The starting design is an 83-residue minibinder that lays its second and third helices against a nucleotidyltransferase family protein from Cetobacterium.

Target sequence: MLKKDLYSHRSEILEICENEGIKKLMLFGSTAREESSSISDIDFLVEFKTNKSLFKIIALKHKLEDLLQNNVDLLTPDSLSPYFKNDVLKEAEIFYEA

Starting binder sequence: SEPEVQAVERKLRRLARRTVRLVRRAKRLGDDVLLDRILRAFVAAQNHILGAAAAGGLAPADQQRARRVRDRLRDEVVDFAEQ

Modelled complex:
Amino acid sequence: MLKKDLYSHRSEILEICENEGIKKLMLFGSTAREESSSISDIDFLVEFKTNKSLFKIIALKHKLEDLLQNNVDLLTPDSLSPYFKNDVLKEAEIFYEA
Amino acid sequence: SEPEVQAVERKLRRLARRTVRLVRRAKRLGDDVLLDRILRAFVAAQNHILGAAAAGGLAPADQQRARRVRDRLRDEVVDFAEQ
């Protein structure tokens, strides 16, 4: 998904973030770097206000995919690969913060 | 390359099969804390496998293909855990 197309859905994404108890949602990867194509995955790093079960995290991923009609990779800080953790944190930009 | 991405996919499938056995045990014990820990470790291990493959030079198209396998296996394991 192109970055501008993602941001055209910003109000709907912010509503989901509020309803799902998200503290911070960060965009990273090719979409954040403006190197994405229309079919590129959207990479988000999410922090919740309270701990969420993996079941809820997977449901949120699918909800975002249904909204955006695009594959979403939804990561938490504890699920970040050590191979890319520093690169992700360096390039990540805030999309929503409660 | 096809052999490289197939090797990654085999690792992901092997991890999923092992995880299903652990999930089944946690469900038999009725231990929800153990179940949550198993599923979190599974997700972290999947992401580690893909991160290592990307760091090792797996082509972007193959990385995307491996992500689809990862997500399908993740959905299957989580669905089983919820039953």

Helix 2 runs from the target's Leu54 and Phe55 to its Tyr83 and Phe84. Helix 3 sets arginines against the target's Asp41, Asp43 and Asp73, then passes Lys61, His62, Ile58 and Phe55.

All structures and binding effects here are computed predictions, not experimental observations. Each candidate mutates the binder and is compared with the baseline, the best design so far.

## Candidate 1: Along helix 3

Problem: What follows from combining Asp71Asn, Asp75Asn and Glu82Phe?

Solution: The combination is predicted to be very damaging. In the baseline, Asp71 forms a salt bridge with target Lys61, Asp75 hydrogen-bonds to target His62, and Glu82 rests on target Phe55. The candidate cannot be placed reliably, so its contacts are unknown and no single mutation can be blamed.

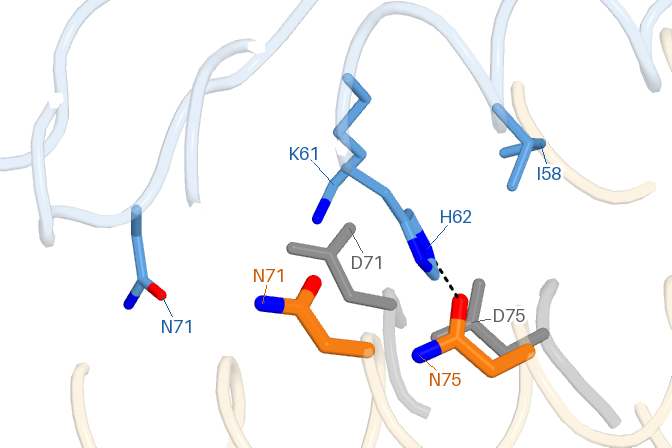
Asp71Asn and Asp75Asn near target Lys61 and His62, with old side chains gray, new ones orange and target residues blue. The close-ups each come from a single predicted structure, whose polar contacts are dashed; the description keeps to bonds found in a majority of the models.

## Candidate 2: Proline at 40

Problem: How does Arg40Pro, in helix 2, fare?

Solution: Predicted binding is sharply reduced. Arg40 hydrogen-bonds to the backbone of target Lys52 and pairs with target Asp78. Proline can do neither and may also distort the helix; no dependable binding arrangement emerges.

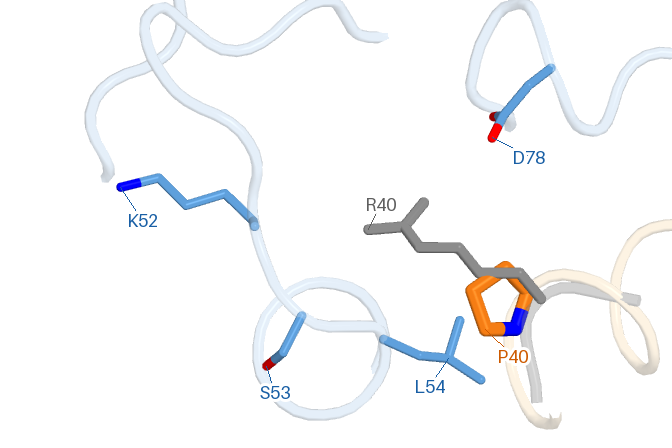
Arg40Pro laid onto the earlier design's pose, near target Lys52, Leu54 and Asp78.

## Candidate 3: Tyrosine at 68

Problem: What does Arg68Tyr do in helix 3?

Solution: It is expected to hurt badly. Arg68 forms a salt bridge with target Asp41 and lies against target Asn71. With tyrosine, the binder's placement becomes uncertain, perhaps because a neutral ring cannot replace that charge pairing.

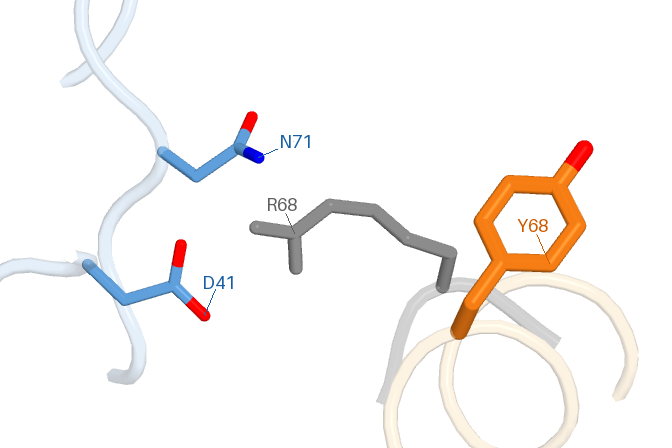
Arg68Tyr beside target Asp41 and Asn71.

## Candidate 4: Leucine at 68

Problem: And Arg68Leu at the same position?

Solution: This too is predicted to diminish binding greatly. Leucine loses target Asp41 and only grazes Asn71, while the binder's neighboring Arg67 loses its salt bridges to target Asp43 and Asp73. A new hydrogen bond from binder Asp36 to the target's Leu54 backbone does not compensate. Together, the two replacements suggest that this acidic patch needs the positive charge.

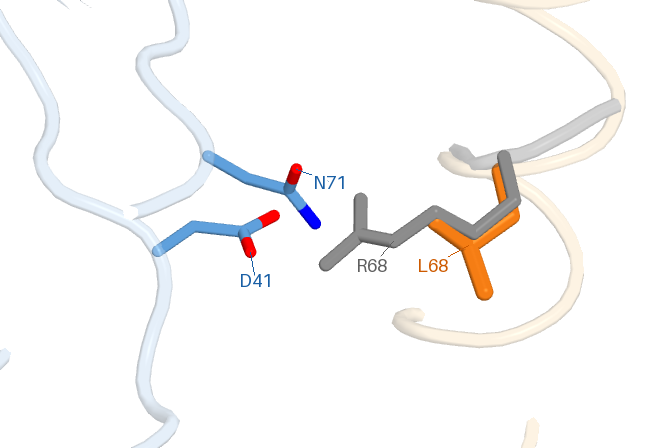
Arg68Leu beside target Asp41 and Asn71.

## Candidate 5: Valine at 39

Problem: How much difference does Leu39Val make in helix 2?

Solution: The mutation is predicted to be severely damaging. Leu39 touches both Leu54 and Phe55 on the target, whereas valine reaches only Leu54. Binder Ala81 also loses Phe55. Leucine's extra length probably keeps this hydrophobic cluster together.

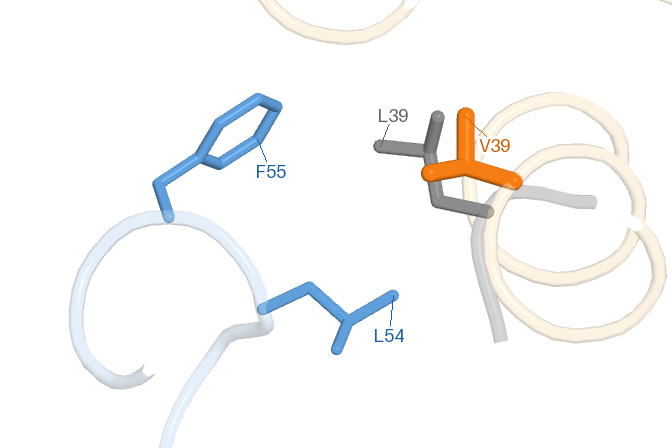
Leu39Val with target Leu54 and Phe55.

## Candidate 6: Valine at 52

Problem: What is the effect of Ala52Val, farther along helix 2?

Solution: Predicted binding is essentially unchanged. Both side chains sit against target Tyr83, so the added bulk seems to fit without contributing much.

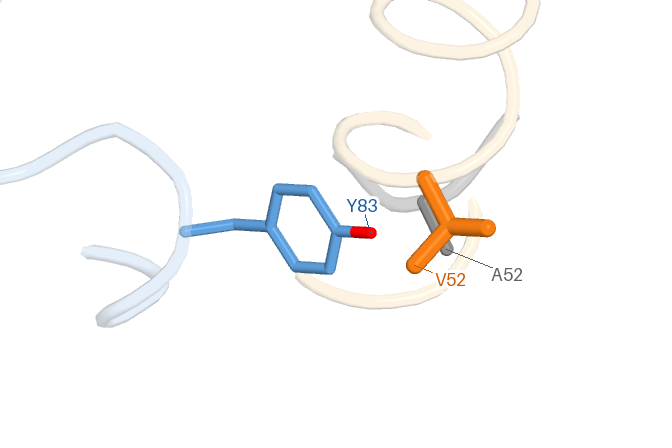
Ala52Val next to target Tyr83.

## Candidate 7: Leucine at 74

Problem: What happens with Arg74Leu in helix 3?

Solution: It is predicted to boost binding, and this candidate becomes the baseline. Arginine and leucine both contact target Ile58, but leucine plausibly suits that nonpolar partner better because it brings no charge. Binder Asp36 also gains a hydrogen bond to the target's Leu54 backbone, although the same bond did not rescue Arg68Leu.

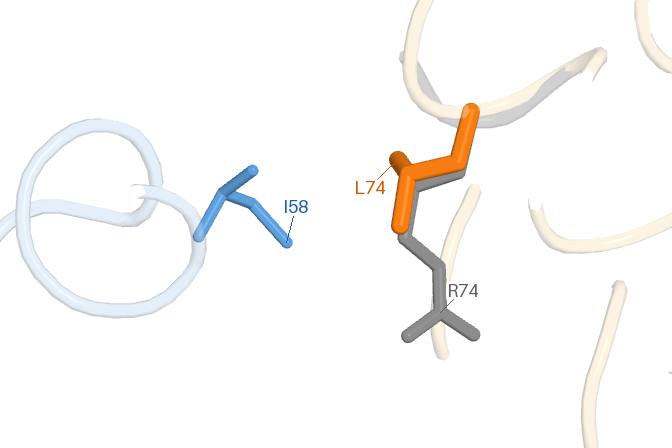
Arg74Leu next to target Ile58.

## Candidate 8: Positions 47, 68 and 71

Problem: How do Asn47Gln in helix 2 and Arg68Tyr and Asp71Pro in helix 3 fare together?

Solution: They are expected to hurt greatly. In the baseline, Asn47 hydrogen-bonds to the target's Ser79 backbone, Arg68 pairs with target Asp41, and Asp71 now only brushes target Lys61. The candidate has no trustworthy placement. Arg68Tyr was already predicted to be damaging alone, so little can be concluded about the other two.

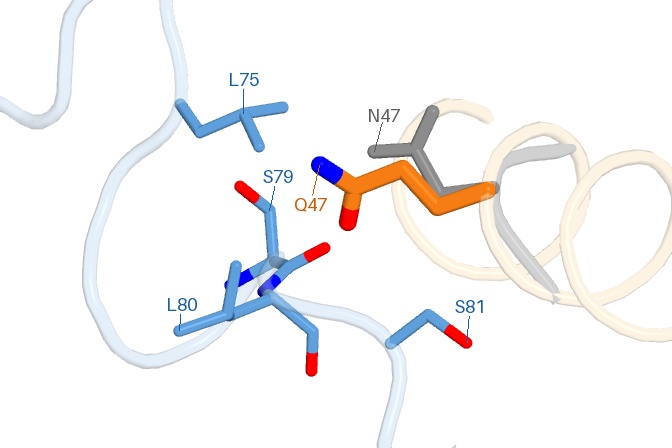
Asn47Gln laid onto the earlier design's pose, near target Leu75, Ser79 and Ser81.

## Candidate 9: Glycine at 52

Problem: What does Ala52Gly do in helix 2?

Solution: It is predicted to be tolerated, and the baseline stays. Glycine gives up most of alanine's contact with target Tyr83. Since valine also made little difference, this contact appears to matter little.

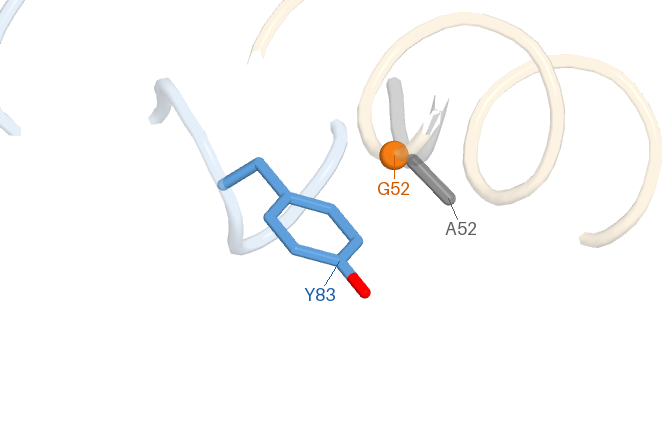
Ala52Gly next to target Tyr83.

## Candidate 10: Serine at 40

Problem: What comes of Arg40Ser in helix 2?

Solution: Predicted binding is reduced. Arginine's links to the target's Lys52 backbone and Asp78 disappear, leaving only a glancing contact with Leu54. Serine can form hydrogen bonds but is probably too short to make them here.

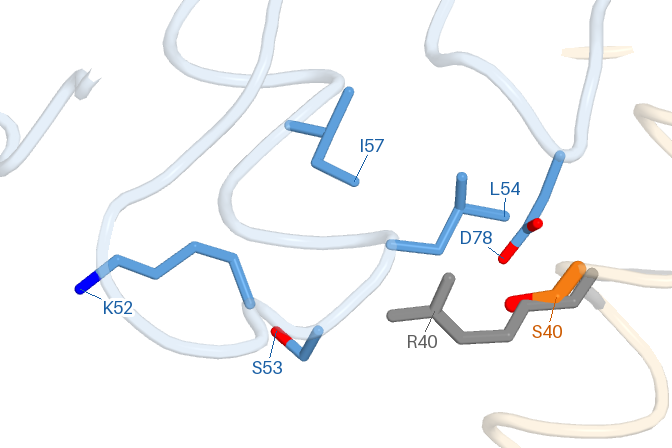
Arg40Ser near target Lys52, Leu54 and Asp78.

## Candidate 11: Positions 52, 70 and 78

Problem: What if Ala52Val in helix 2 joins Arg70Gly and Val78Leu in helix 3?

Solution: The set is predicted to diminish binding steeply. Baseline Ala52 touches target Tyr83, Arg70 pairs with target Asp73, and Val78 touches target Phe55; the new contacts cannot be modelled with confidence. Ala52Val was neutral earlier, so suspicion falls on the lost charge, glycine's flexibility or crowding by leucine.

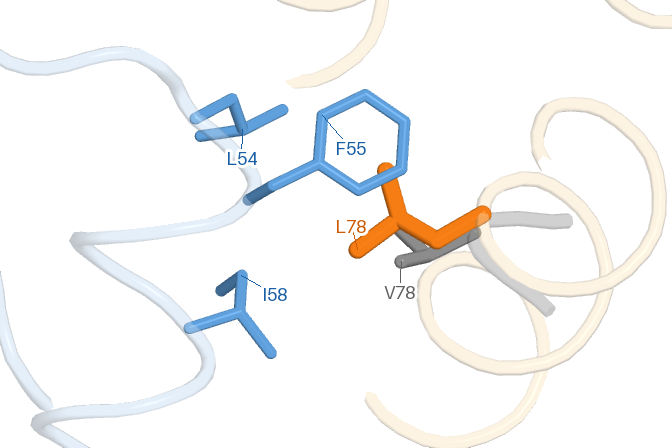
Val78Leu near target Leu54, Phe55 and Ile58.

## Candidate 12: Lysine at 82

Problem: What follows from Glu82Lys, a charge reversal at the end of helix 3?

Solution: The mutation is predicted to be advantageous and joins Arg74Leu in the baseline. Both residues lie against target Phe55, so the contacts do not explain the gain. Lysine's long chain and positive charge may suit an aromatic ring better.

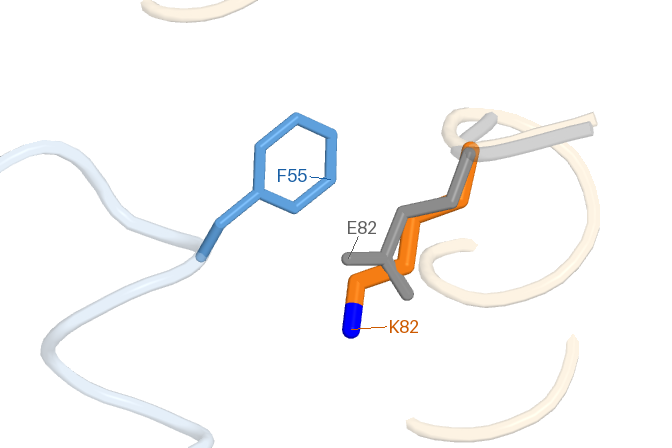
Glu82Lys beside target Phe55.

## Candidate 13: Phenylalanine at 55

Problem: How does the binder respond to Ala55Phe in helix 2?

Solution: Predicted binding stays about level, and the mutation is not kept. Alanine touches target Tyr83, and phenylalanine extends to Phe84 as well. A broader contact is not automatically a gain.

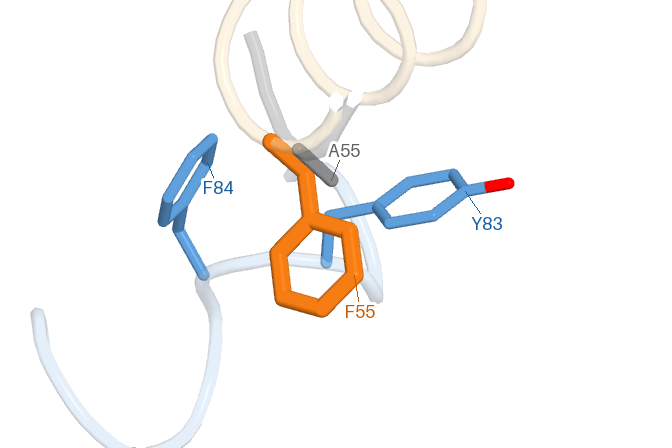
Ala55Phe with target Tyr83 and Phe84.

## Candidate 14: Positions 40, 42 and 55

Problem: What do Arg40His, Phe42Tyr and Ala55Phe do together in helix 2?

Solution: Predicted binding is improved, and all three enter the baseline. His40 gives up arginine's salt bridge to target Asp78 but keeps the hydrogen bond to the Lys52 backbone, adds one to the Leu54 backbone and nestles against Leu54. Neither Phe42 nor Tyr42 contacts the target consistently. The binder's Phe55 again spans target Tyr83 and Phe84, while its Leu35 loses the target's Phe55.

Ala55Phe was neutral alone, so histidine is a plausible contributor, but its effect is not separated from that of Tyr42 or the combination.

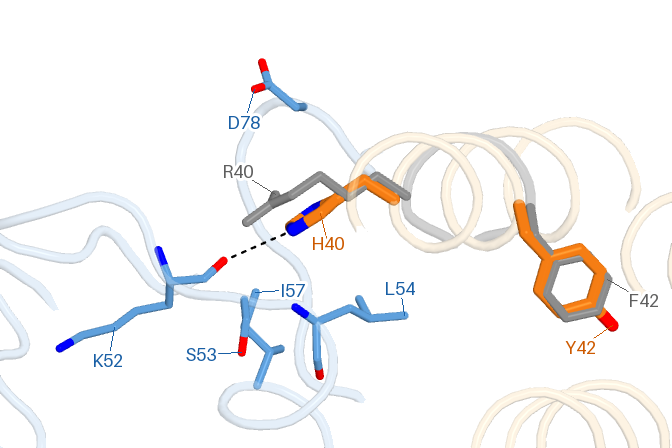
Arg40His and Phe42Tyr, with target Lys52, Leu54 and Asp78.

## Candidate 15: Positions 47, 67 and 75

Problem: What results from Asn47His in helix 2 with Arg67Phe and Asp75Glu in helix 3?

Solution: The trio is predicted to be highly damaging. His47 touches target Leu75 and Ser79 but loses asparagine's hydrogen bond to the Ser79 backbone. Glu75 keeps aspartate's bond to target His62, presses against that residue and adds a salt bridge to Lys61. Phe67 forfeits arginine's salt bridges to target Asp41, Asp43 and Asp73, scarcely reaching the last. Binder Gln64 also loses target Asp41, and Arg68 loses target Asn71. Disruption at the acidic patch is a likely cause, though no mutation is isolated.

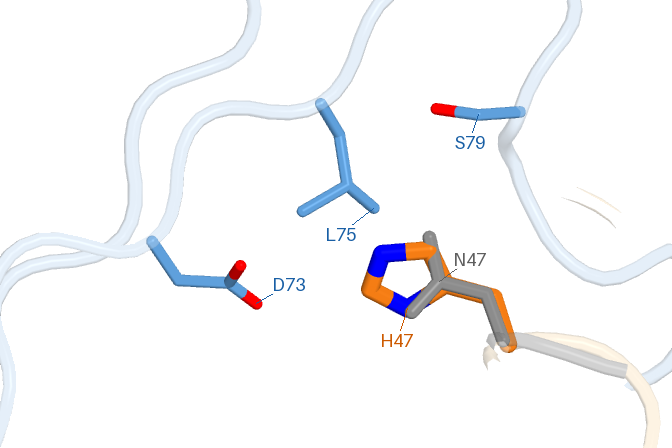
Asn47His near target Asp73, Leu75 and Ser79.

## Candidate 16: Isoleucine at 64

Problem: What does Gln64Ile do in helix 3?

Solution: It is predicted to be tolerated, leaving the baseline in place. Glutamine's hydrogen bond to target Asp41 disappears, and isoleucine finds no lasting partner, while binder Arg67 gains packing against target Asp73. That hydrogen bond appears dispensable.

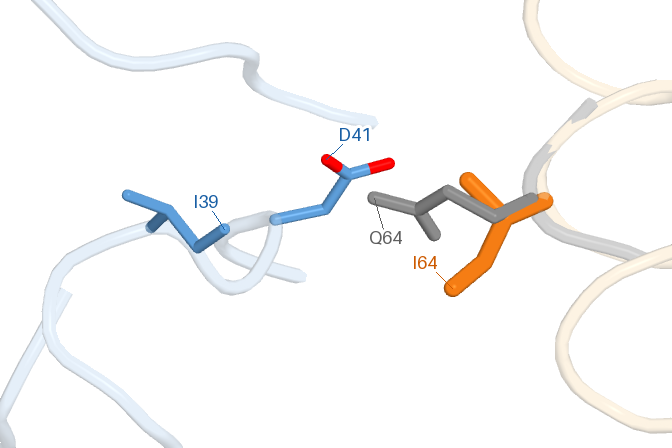
Gln64Ile near target Ile39 and Asp41.

## What the target wants

The best design is candidate 14, carrying Arg40His, Phe42Tyr, Ala55Phe, Arg74Leu and Glu82Lys. Its predicted binding is greatly improved over the start, and its interface is modelled with confidence.

Final binder sequence: SEPEVQAVERKLRRLARRTVRLVRRAKRLGDDVLLDRILHAYVAAQNHILGAAAFGGLAPADQQRARRVRDRLLDEVVDFAKQ

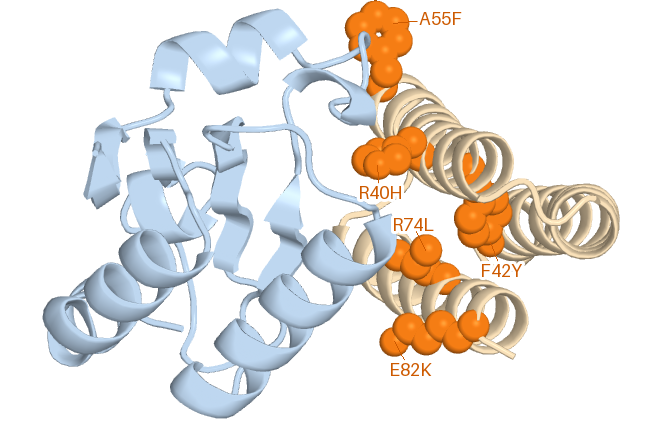
The final complex, with the target pale blue, the binder pale orange and side chains that differ from the start as orange spheres.

The predictions favor positive charge facing the target's Asp41, Asp43 and Asp73. The evidence is direct for binder Arg68; Arg67 and Arg70 were changed only in combinations.

Around the target's Leu54, Phe55 and Ile58, they favor leucine at binder positions 39 and 74, and lysine over glutamate at 82. Binder position 40 appears to need a hydrogen-bond donor that reaches the target's Lys52 backbone, such as histidine or arginine. Binder Asn47 and Asp75 supply further hydrogen bonds, though neither was tested alone, and positions 52, 55 and 64 allow some variation.

The predictions argue against neutral replacements for the binder's acid-facing arginines, shortening Leu39, and placing serine or proline at position 40.